# Mutating a minibinder against holo-ACP synthase

The target was holo-ACP synthase from Limnobacter.

Target sequence: RRHSHNEGKNGDFPSSGLAASLIGPRMLRGVGCDLVSVPRIAKALEQGGARFIARILTPLECAEYERRSAQSQKRGLSFLASRFAVKEAFSKALGTGVGGDFSFQDLSVLNDEKGAPRLVYSDRLNQWVQQHSAVVKISLSDEEDMAMGMVVIDTAINN

Starting minibinder sequence: MPELRKFKTEEEAREFFRRMMRYYSADELIDILFELYDDDDDDDDDGVDAIDLFFIIRELNNQ

Predicted complex (target, then binder):
Amino acid sequence: RRHSHNEGKNGDFPSSGLAASLIGPRMLRGVGCDLVSVPRIAKALEQGGARFIARILTPLECAEYERRSAQSQKRGLSFLASRFAVKEAFSKALGTGVGGDFSFQDLSVLNDEKGAPRLVYSDRLNQWVQQHSAVVKISLSDEEDMAMGMVVIDTAINN
Amino acid sequence: MPELRKFKTEEEAREFFRRMMRYYSADELIDILFELYDDDDDDDDDGVDAIDLFFIIRELNNQ
Repeated sequence: RRHSHNEGKNGDFPSSGLAASLIGPRMLRGVGCDLVSVPRIAKALEQGGARFIARILTPLECAEYERRSAQSQKRGLSFLASRFAVKEAFSKALGTGVGGDFSFQDLSVLNDEKGAPRLVYSDRLNQWVQQHSAVVKISLSDEEDMAMGMVVIDTAINN
Repeated sequence: MPELRKFKTEEEAREFFRRMMRYYSADELIDILFELYDDDDDDDDDGVDAIDLFFIIRELNNQ
């Protein structure tokens, strides 16, 4: 941890921490989107049960899946389908990102107390995000028979 | 419609579906998979199950 020697200007917040990691040239690393049939996800869930869920959701997400499924089967299914869609979108936006080895277990998509998406990365993906100063924005939506995920990633340019 | 039989390895399944994706979409193959692939309890331990195939088809389609 570094101490600032810039007296009088560093009273409450370091002004340059995150902003310094974003200084310099940046590139749009990728954009990904995925649109999935909720009935097709439901069929896969019928076939695979817990194995299918474990291929998509991290343990953190499984707790939330269970909570939503207790509210209704539809809410659980919507959660599963939307996480599948956004993780597929993330994989497409990364391309050959983390050595071409992105796993759905590298990403948890949860919600904060206001209901907005909150990302939690595995150690491996977090290391990549830090190394490239990556900024990741996602959107997810579901309607009746479809779930959609969209992911935009930008990074610092590495020479 | 081609016959789906149990695959012994994921590499065998990838080779099969890579060829099939020249003629069928991933969605068509997933629908065929869930209609025709017999996931018998007795001998699934040593083979590729339907969920493995679902993710193989999606993986091939994304690449």

All structures and binding outcomes described here came from computation, not measurement.

1. F55M and R58V, in the binder's third helix, were predicted to diminish binding greatly. Binder F55 had rested against target F52, R55 and I56, while binder R58 had touched target F84 and formed salt bridges with target D34 and E88. The mutant could not be placed reliably, perhaps because an aromatic ring and a paired charge vanished together. The starting design remained the parent sequence.

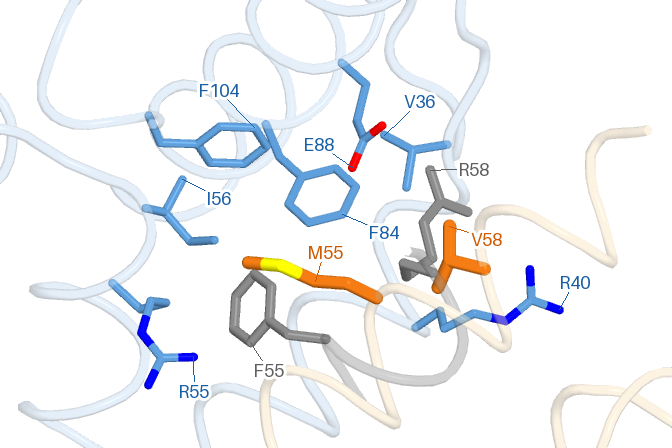
F55M and R58V near target R55, I56, F84 and E88, with old side chains gray, new ones orange and target residues blue. Throughout, dashed lines are the polar contacts of just the one model drawn; the discussion ignores those that don't recur across predictions.

2. Pairing D31Y with F55A sharply diminished predicted binding. Binder D31, in the second helix, had formed a salt bridge with target R40, which neutral tyrosine cannot do. Alanine left only a methyl group where the binder's ring had met target F52 and I56. No dependable complex emerged, and either loss could have been responsible.

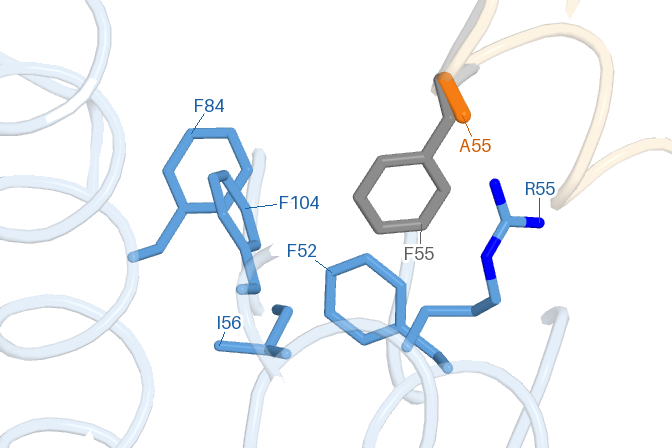
F55A, overlaid on the parent's pose, beside target F52, R55 and I56.

3. With I30V, F34L, D49E and F55H, binding was predicted to diminish steeply. Binder I30 had touched target R40, binder F34 had covered target K43, A44 and Q47, and the binder's loop residue D49 had paired with target R51. Histidine may have been too polar to replace binder F55, but without a trustworthy structure that remained a guess.

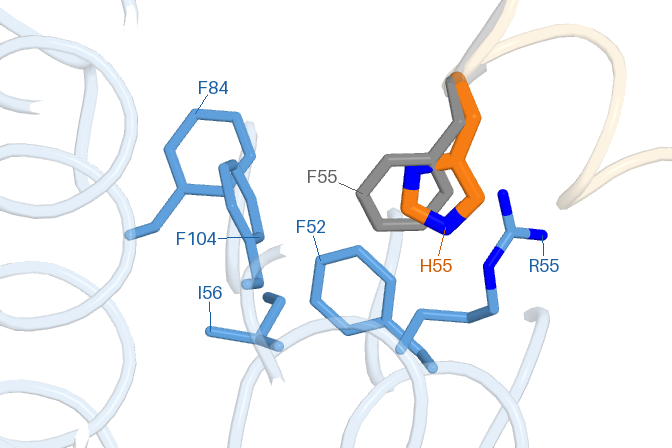
F55H, overlaid on the parent's pose, near target F52, I56 and F84.

4. D31W, F34M, D49Q and I51L together greatly diminished modelled binding. The binder lost the acids facing target R40 and R51, and its I51, which had sat among target A44, Q47, G48 and F52, changed shape. Lost charge pairing was a plausible cause, though the mutant's position on the target was uncertain.

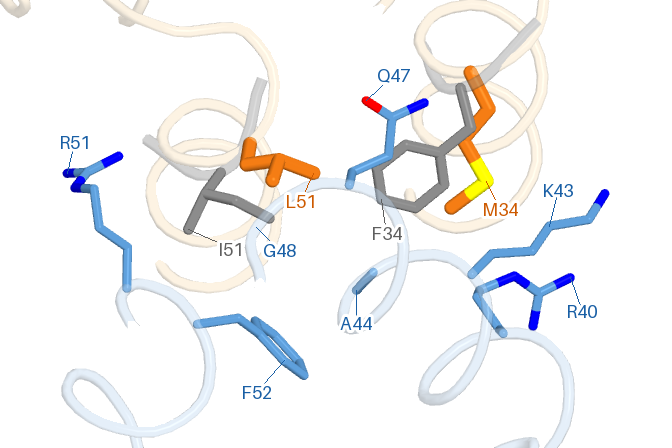
I51L and F34M, overlaid on the parent's pose, with target K43, A44, Q47 and F52.

5. The mutant carrying F34L, D49E, D52N and R58Q showed severely diminished predicted binding. Binder D52 had formed salt bridges with target R51 and R55, as binder R58 had with target D34 and E88. Amides can still hydrogen-bond but lack the charge for such pairs. No reliable arrangement was found, so the four mutations could not be told apart.

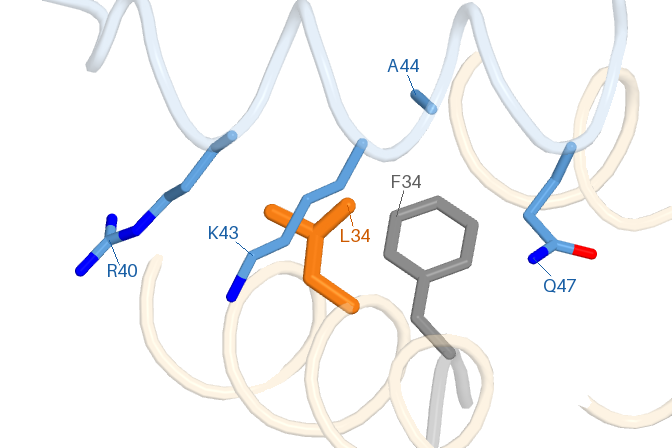
F34L beside target R40, K43, A44 and Q47.

6. I32E, F34L, I51V and R58K were predicted to boost binding. Binder L34 still lay against target K43 and A44, and now made a backbone hydrogen bond with target Q47. The smaller binder V51 gave up target A44 and Q47, kept G48 and F52, and reached R51. Binder K58 stayed on target F84 without arginine's salt bridges, suggesting that those were dispensable, while binder E32 made no lasting contact. Trimmer side chains may have let the helices settle better, though no mutation was tested alone. This mutant became the parent sequence.

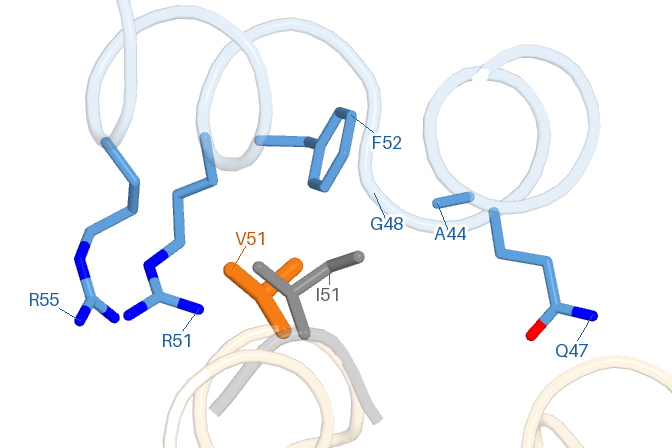
I51V among target A44, Q47, G48, R51 and F52.

7. Introducing D31T and F55M diminished computed binding by a wide margin. Threonine removed the charge facing target R40, and methionine replaced a ring that now touched target F84 as well as F52, R55 and I56. As in mutant 1, no convincing complex formed, hinting that a flexible chain was a poor substitute for a flat ring.

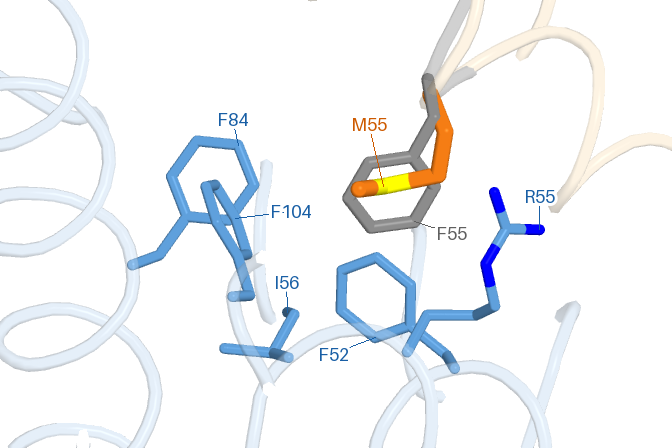
F55M near target F52, R55, I56 and F84.

8. For L34F, L36I, G47D and V51I, the prediction was diminished binding. The restored binder F34 and I51 resumed their original contacts, giving up the hydrogen bond to target Q47 and the packing against target R51. Binder positions 36 and 47 had no steady contacts before or after. This supported, without proving, a preference for the smaller residues at binder positions 34 and 51.

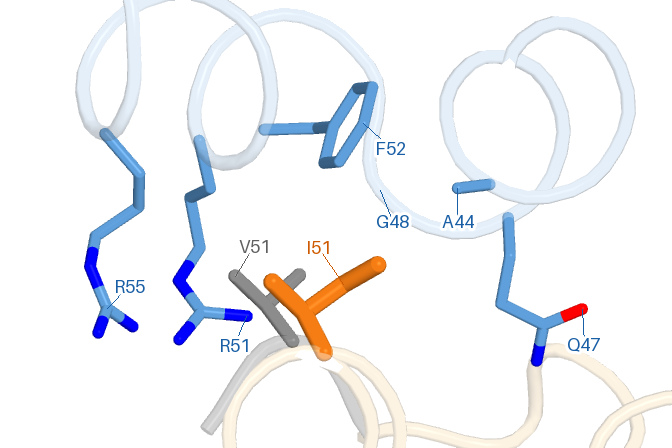
V51I among target A44, Q47, G48, R51 and F52.

9. L34Y and V51W were expected to diminish binding drastically. Binder L34 had leaned on target K43 and A44, and binder V51 had fitted against target G48, R51 and F52. A glycine lets a neighbouring helix approach closely, so tryptophan opposite it may have forced the helices apart. The mutant had no reliable placement to confirm this.

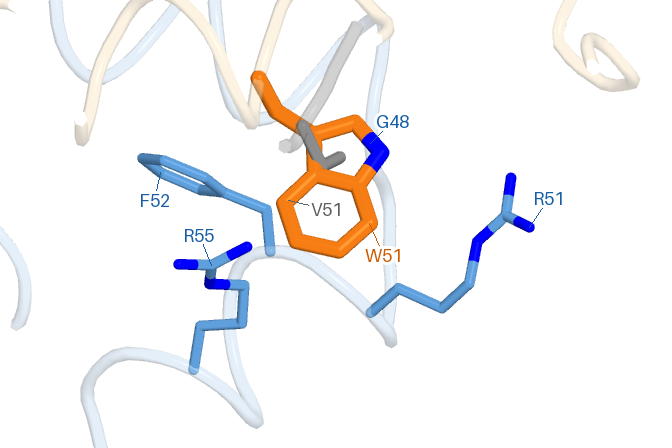
V51W facing target G48, R51, F52 and R55.

10. Adding R5P and A50F boosted predicted binding. Binder A50 had made no steady contact, whereas F50 reached from the third helix onto target A44, Q47 and G48. Alanine and glycine leave a shallow surface that a ring can cover, which probably outweighed the loss of binder L34's hydrogen bond to target Q47. Binder position 5 stayed out of the interface, although proline could have contributed indirectly. Both mutations entered the parent sequence.

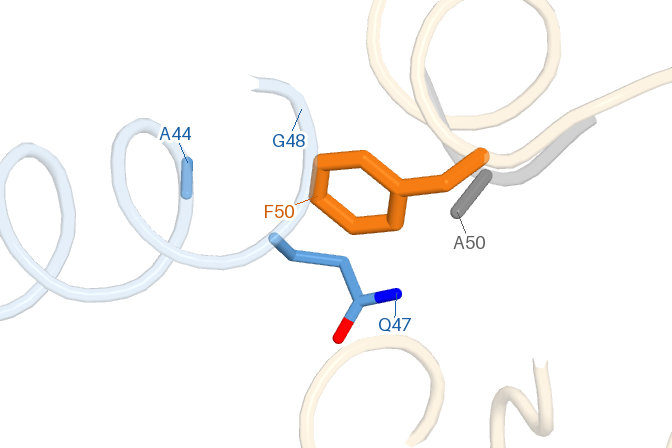
A50F beside target A44, Q47 and G48.

11. Y37M, F50E, F55L and E59V were computed to diminish binding greatly. Binder Y37 and E59 had only grazed target Q47 and R55, respectively, so the lost phenylalanines were the likelier causes. Glutamate brought a charge to the site facing target A44 and G48, and leucine offered less surface to target F52, I56 and F84. The complex could not be modelled with confidence.

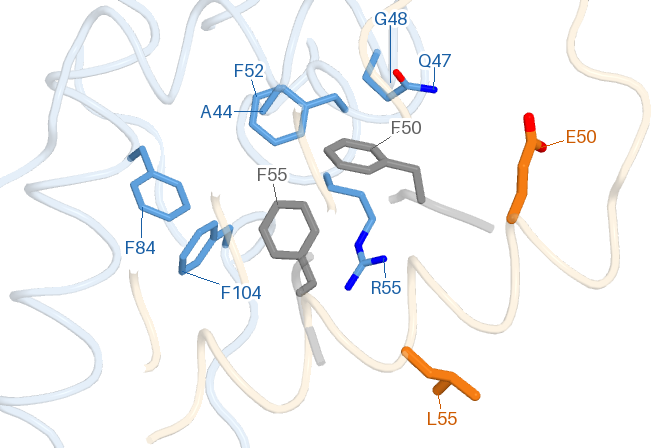
F55L and F50E, overlaid on the parent's pose, with target A44, G48, F52 and F84.

12. After I30V, L34Y, D52E and F55E, predicted binding was much diminished. These mutations shortened the side chain on target R40, enlarged the one on target K43 and A44, and lengthened the acid paired with target R51. Probably most costly, a carboxylate replaced binder F55 at a largely hydrophobic patch, where shedding its water would be unfavorable. No clear binding mode remained.

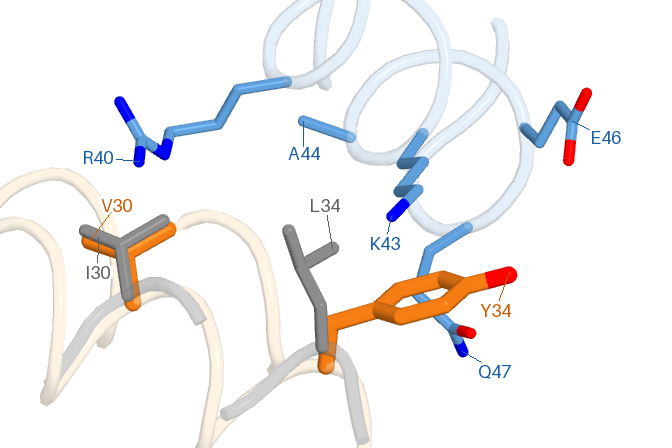
L34Y and I30V, overlaid on the parent's pose, near target R40, K43, A44 and Q47.

13. Combining M21K, F50Y, F55I and N62D was predicted to diminish binding severely. Binder N62 had hydrogen-bonded to target E88, which an aspartate would tend to repel. Binder F55 also lost its ring and binder F50 gained a hydroxyl, while binder M21 had been outside the interface. With the mutant's placement unresolved, several explanations stayed open.

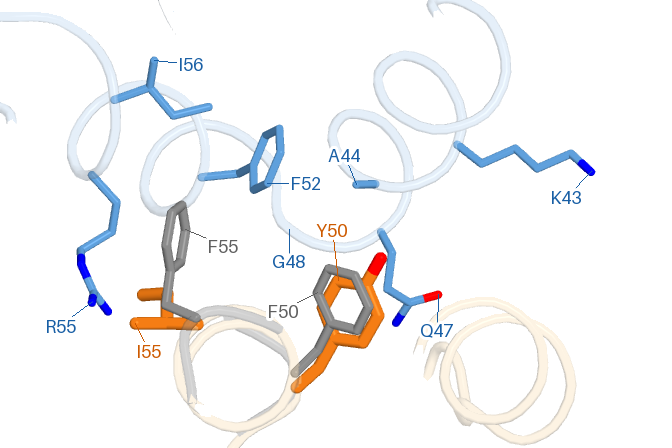
F55I and F50Y, overlaid on the parent's pose, with target A44, Q47, F52 and I56.

14. With L4I, M21L, D38E and D40S came a boost in predicted binding. None of the replaced binder residues had made steady contact with the target. Afterwards the longer binder E38 just brushed target Q47, and neighbouring binder Y37 settled against that same glutamine. These small shifts explained little; glutamate favors helices more than aspartate does and may have steadied the second helix. All four mutations were carried into the parent sequence.

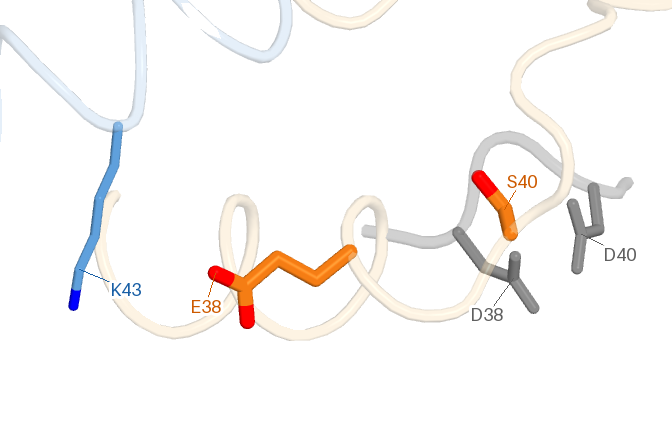
D38E and D40S near target K43, with the earlier binder overlaid on the mutant's pose.

15. F50Y and K58H strongly diminished modelled binding. Binder F50 had covered target A44 and Q47, but Y50 held no steady contact, and binder V51 let go of target G48 and F52. Binder H58 kept target F84 and added a hydrogen bond to target E88, while binder L34 regained its backbone bond to target Q47. These gains apparently could not repay the lost packing, which the tyrosine hydroxyl may have disturbed.

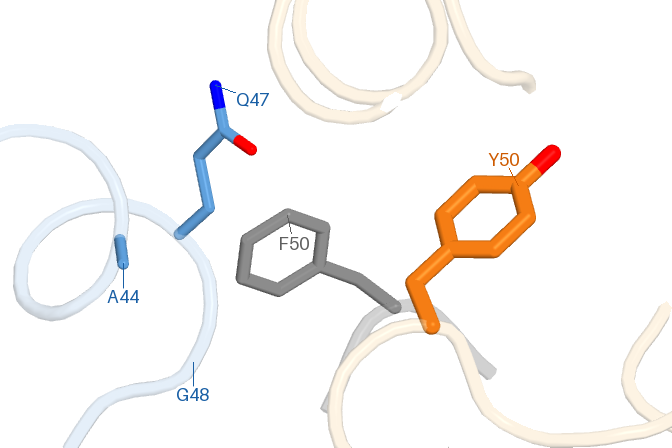
F50Y beside target A44, Q47 and G48.

16. The mutations D27Y and D31E were predicted to diminish binding. Both binder aspartates had formed salt bridges with target R40. Binder E31 preserved its bridge and added packing, whereas binder Y27 lay against the arginine with a backbone hydrogen bond but no charge. Elsewhere, binder D52 lost its bridge to target R55. Charge pairing therefore seemed to matter more here than added bulk.

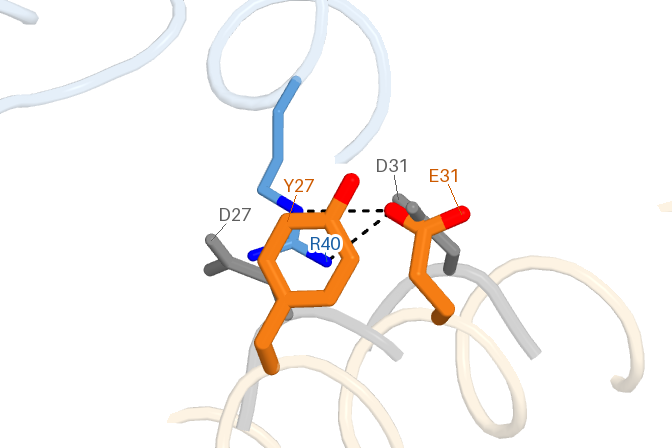
D27Y and D31E around target R40.

17. When D31N, L34T, D49E and K58R were introduced, computed binding diminished sharply. Binder N31 lost the salt bridge and scarcely reached target R40, and binder T34 kept target K43 but lost A44. Binder E49 still paired with target R51, and binder R58 held target F84 while bridging to E88. The losses along the second helix apparently outweighed that recovered bridge.

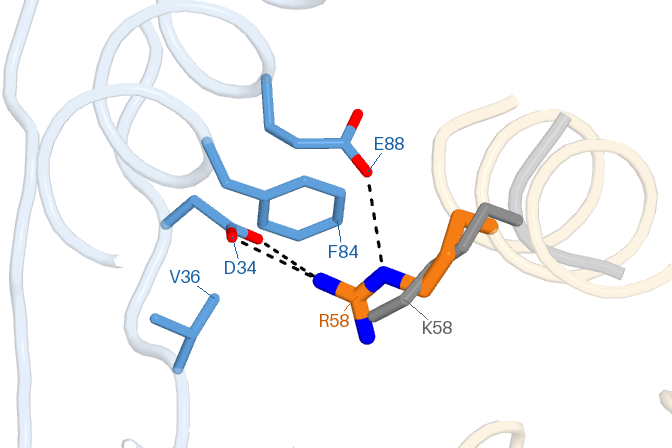
K58R near target D34, V36, F84 and E88.

18. L34D, F54M, F55E and E59R left predicted binding greatly diminished. Binder F54 had spanned target A44, F52 and F84, whereas binder E59 had made no lasting contact. The mutant gave up adjacent rings and put acids at binder positions 34 and 55, where hydrophobic side chains had met the target. That plausibly explained why no credible complex emerged.

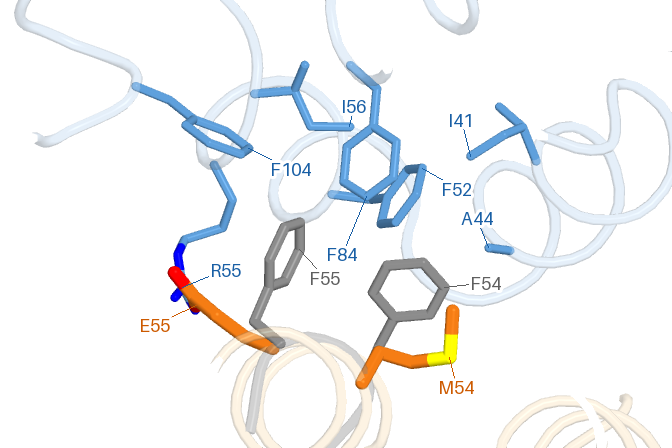
F55E and F54M, overlaid on the parent's pose, with target A44, F52, I56 and F84.

19. Together, L34F, S40I, V51L and F54Y were predicted to diminish binding steeply. The binder adopted a different orientation: its residue 34 moved from target K43 and A44 to F52, R55, I56 and F104, and its residue 51 from target G48, R51 and F52 to R40, I41 and F84. Binder Y54 kept target A44 and F52, hydrogen-bonding to the A44 backbone, but lost F84. Binder I40 made no steady contact. The larger side chains may not have fitted the earlier arrangement, and the parent sequence was retained.

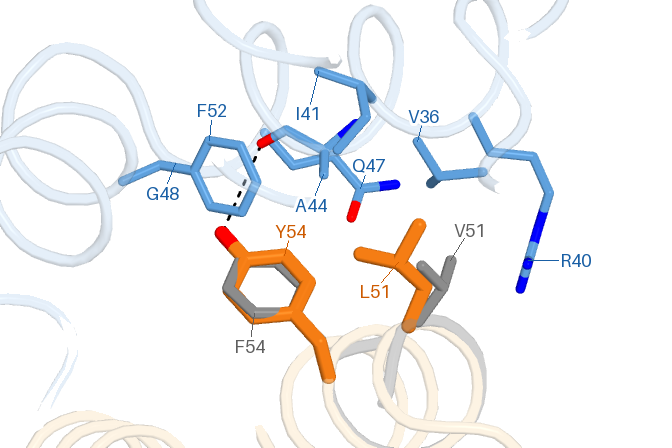
V51L and F54Y near target R40, I41, A44 and F52, with the earlier binder overlaid on the mutant's pose.

The best design was mutant 14, whose predicted binding was far stronger than that of the starting design. It carried L4I, R5P, M21L, I32E, F34L, D38E, D40S, A50F, I51V and R58K, and its interface was modelled with confidence.

Final sequence: MPEIPKFKTEEEAREFFRRMLRYYSADELIDELLELYEDSDDDDDDGVDFVDLFFIIKELNNQ

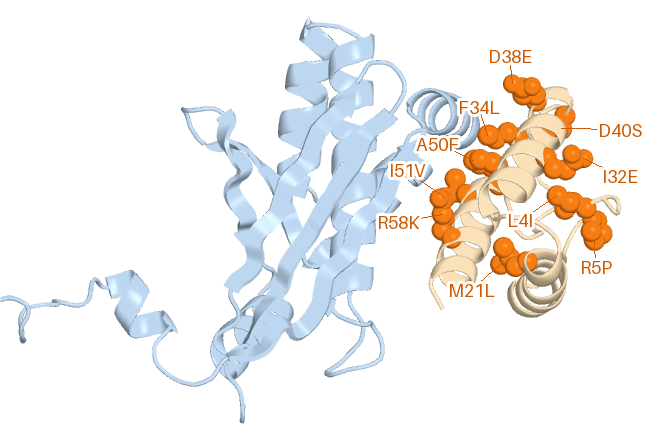
The final complex, with the target pale blue, the binder pale orange and side chains that differ from the start as orange spheres.

For this target, the predictions favored a hydrophobic face on the binder's third helix. Binder F50 covered target A44 and Q47, compact V51 sat against target G48, R51 and F52, and binder F54 and F55 shared the patch around target F52 and F84. Every mutant lacking binder F55 fared far worse, although each also carried other mutations. On the second helix, the favored design placed binder I30 against target R40, L34 against target K43 and A44, and Y37 against target Q47.

Around that core, the predictions favored acids facing the target's arginines: binder D27 and D31 for target R40, binder D49 for target R51, and binder D52 for target R51 and R55. Binder K58 on target F84 and binder N62 on target E88 completed the interface, with no salt bridge to E88 required. The changes to avoid, all judged from combined mutations, were neutralizing those acids, replacing the phenylalanines even with tyrosine, putting polar or aromatic residues at binder position 34, and enlarging the valine at binder position 51.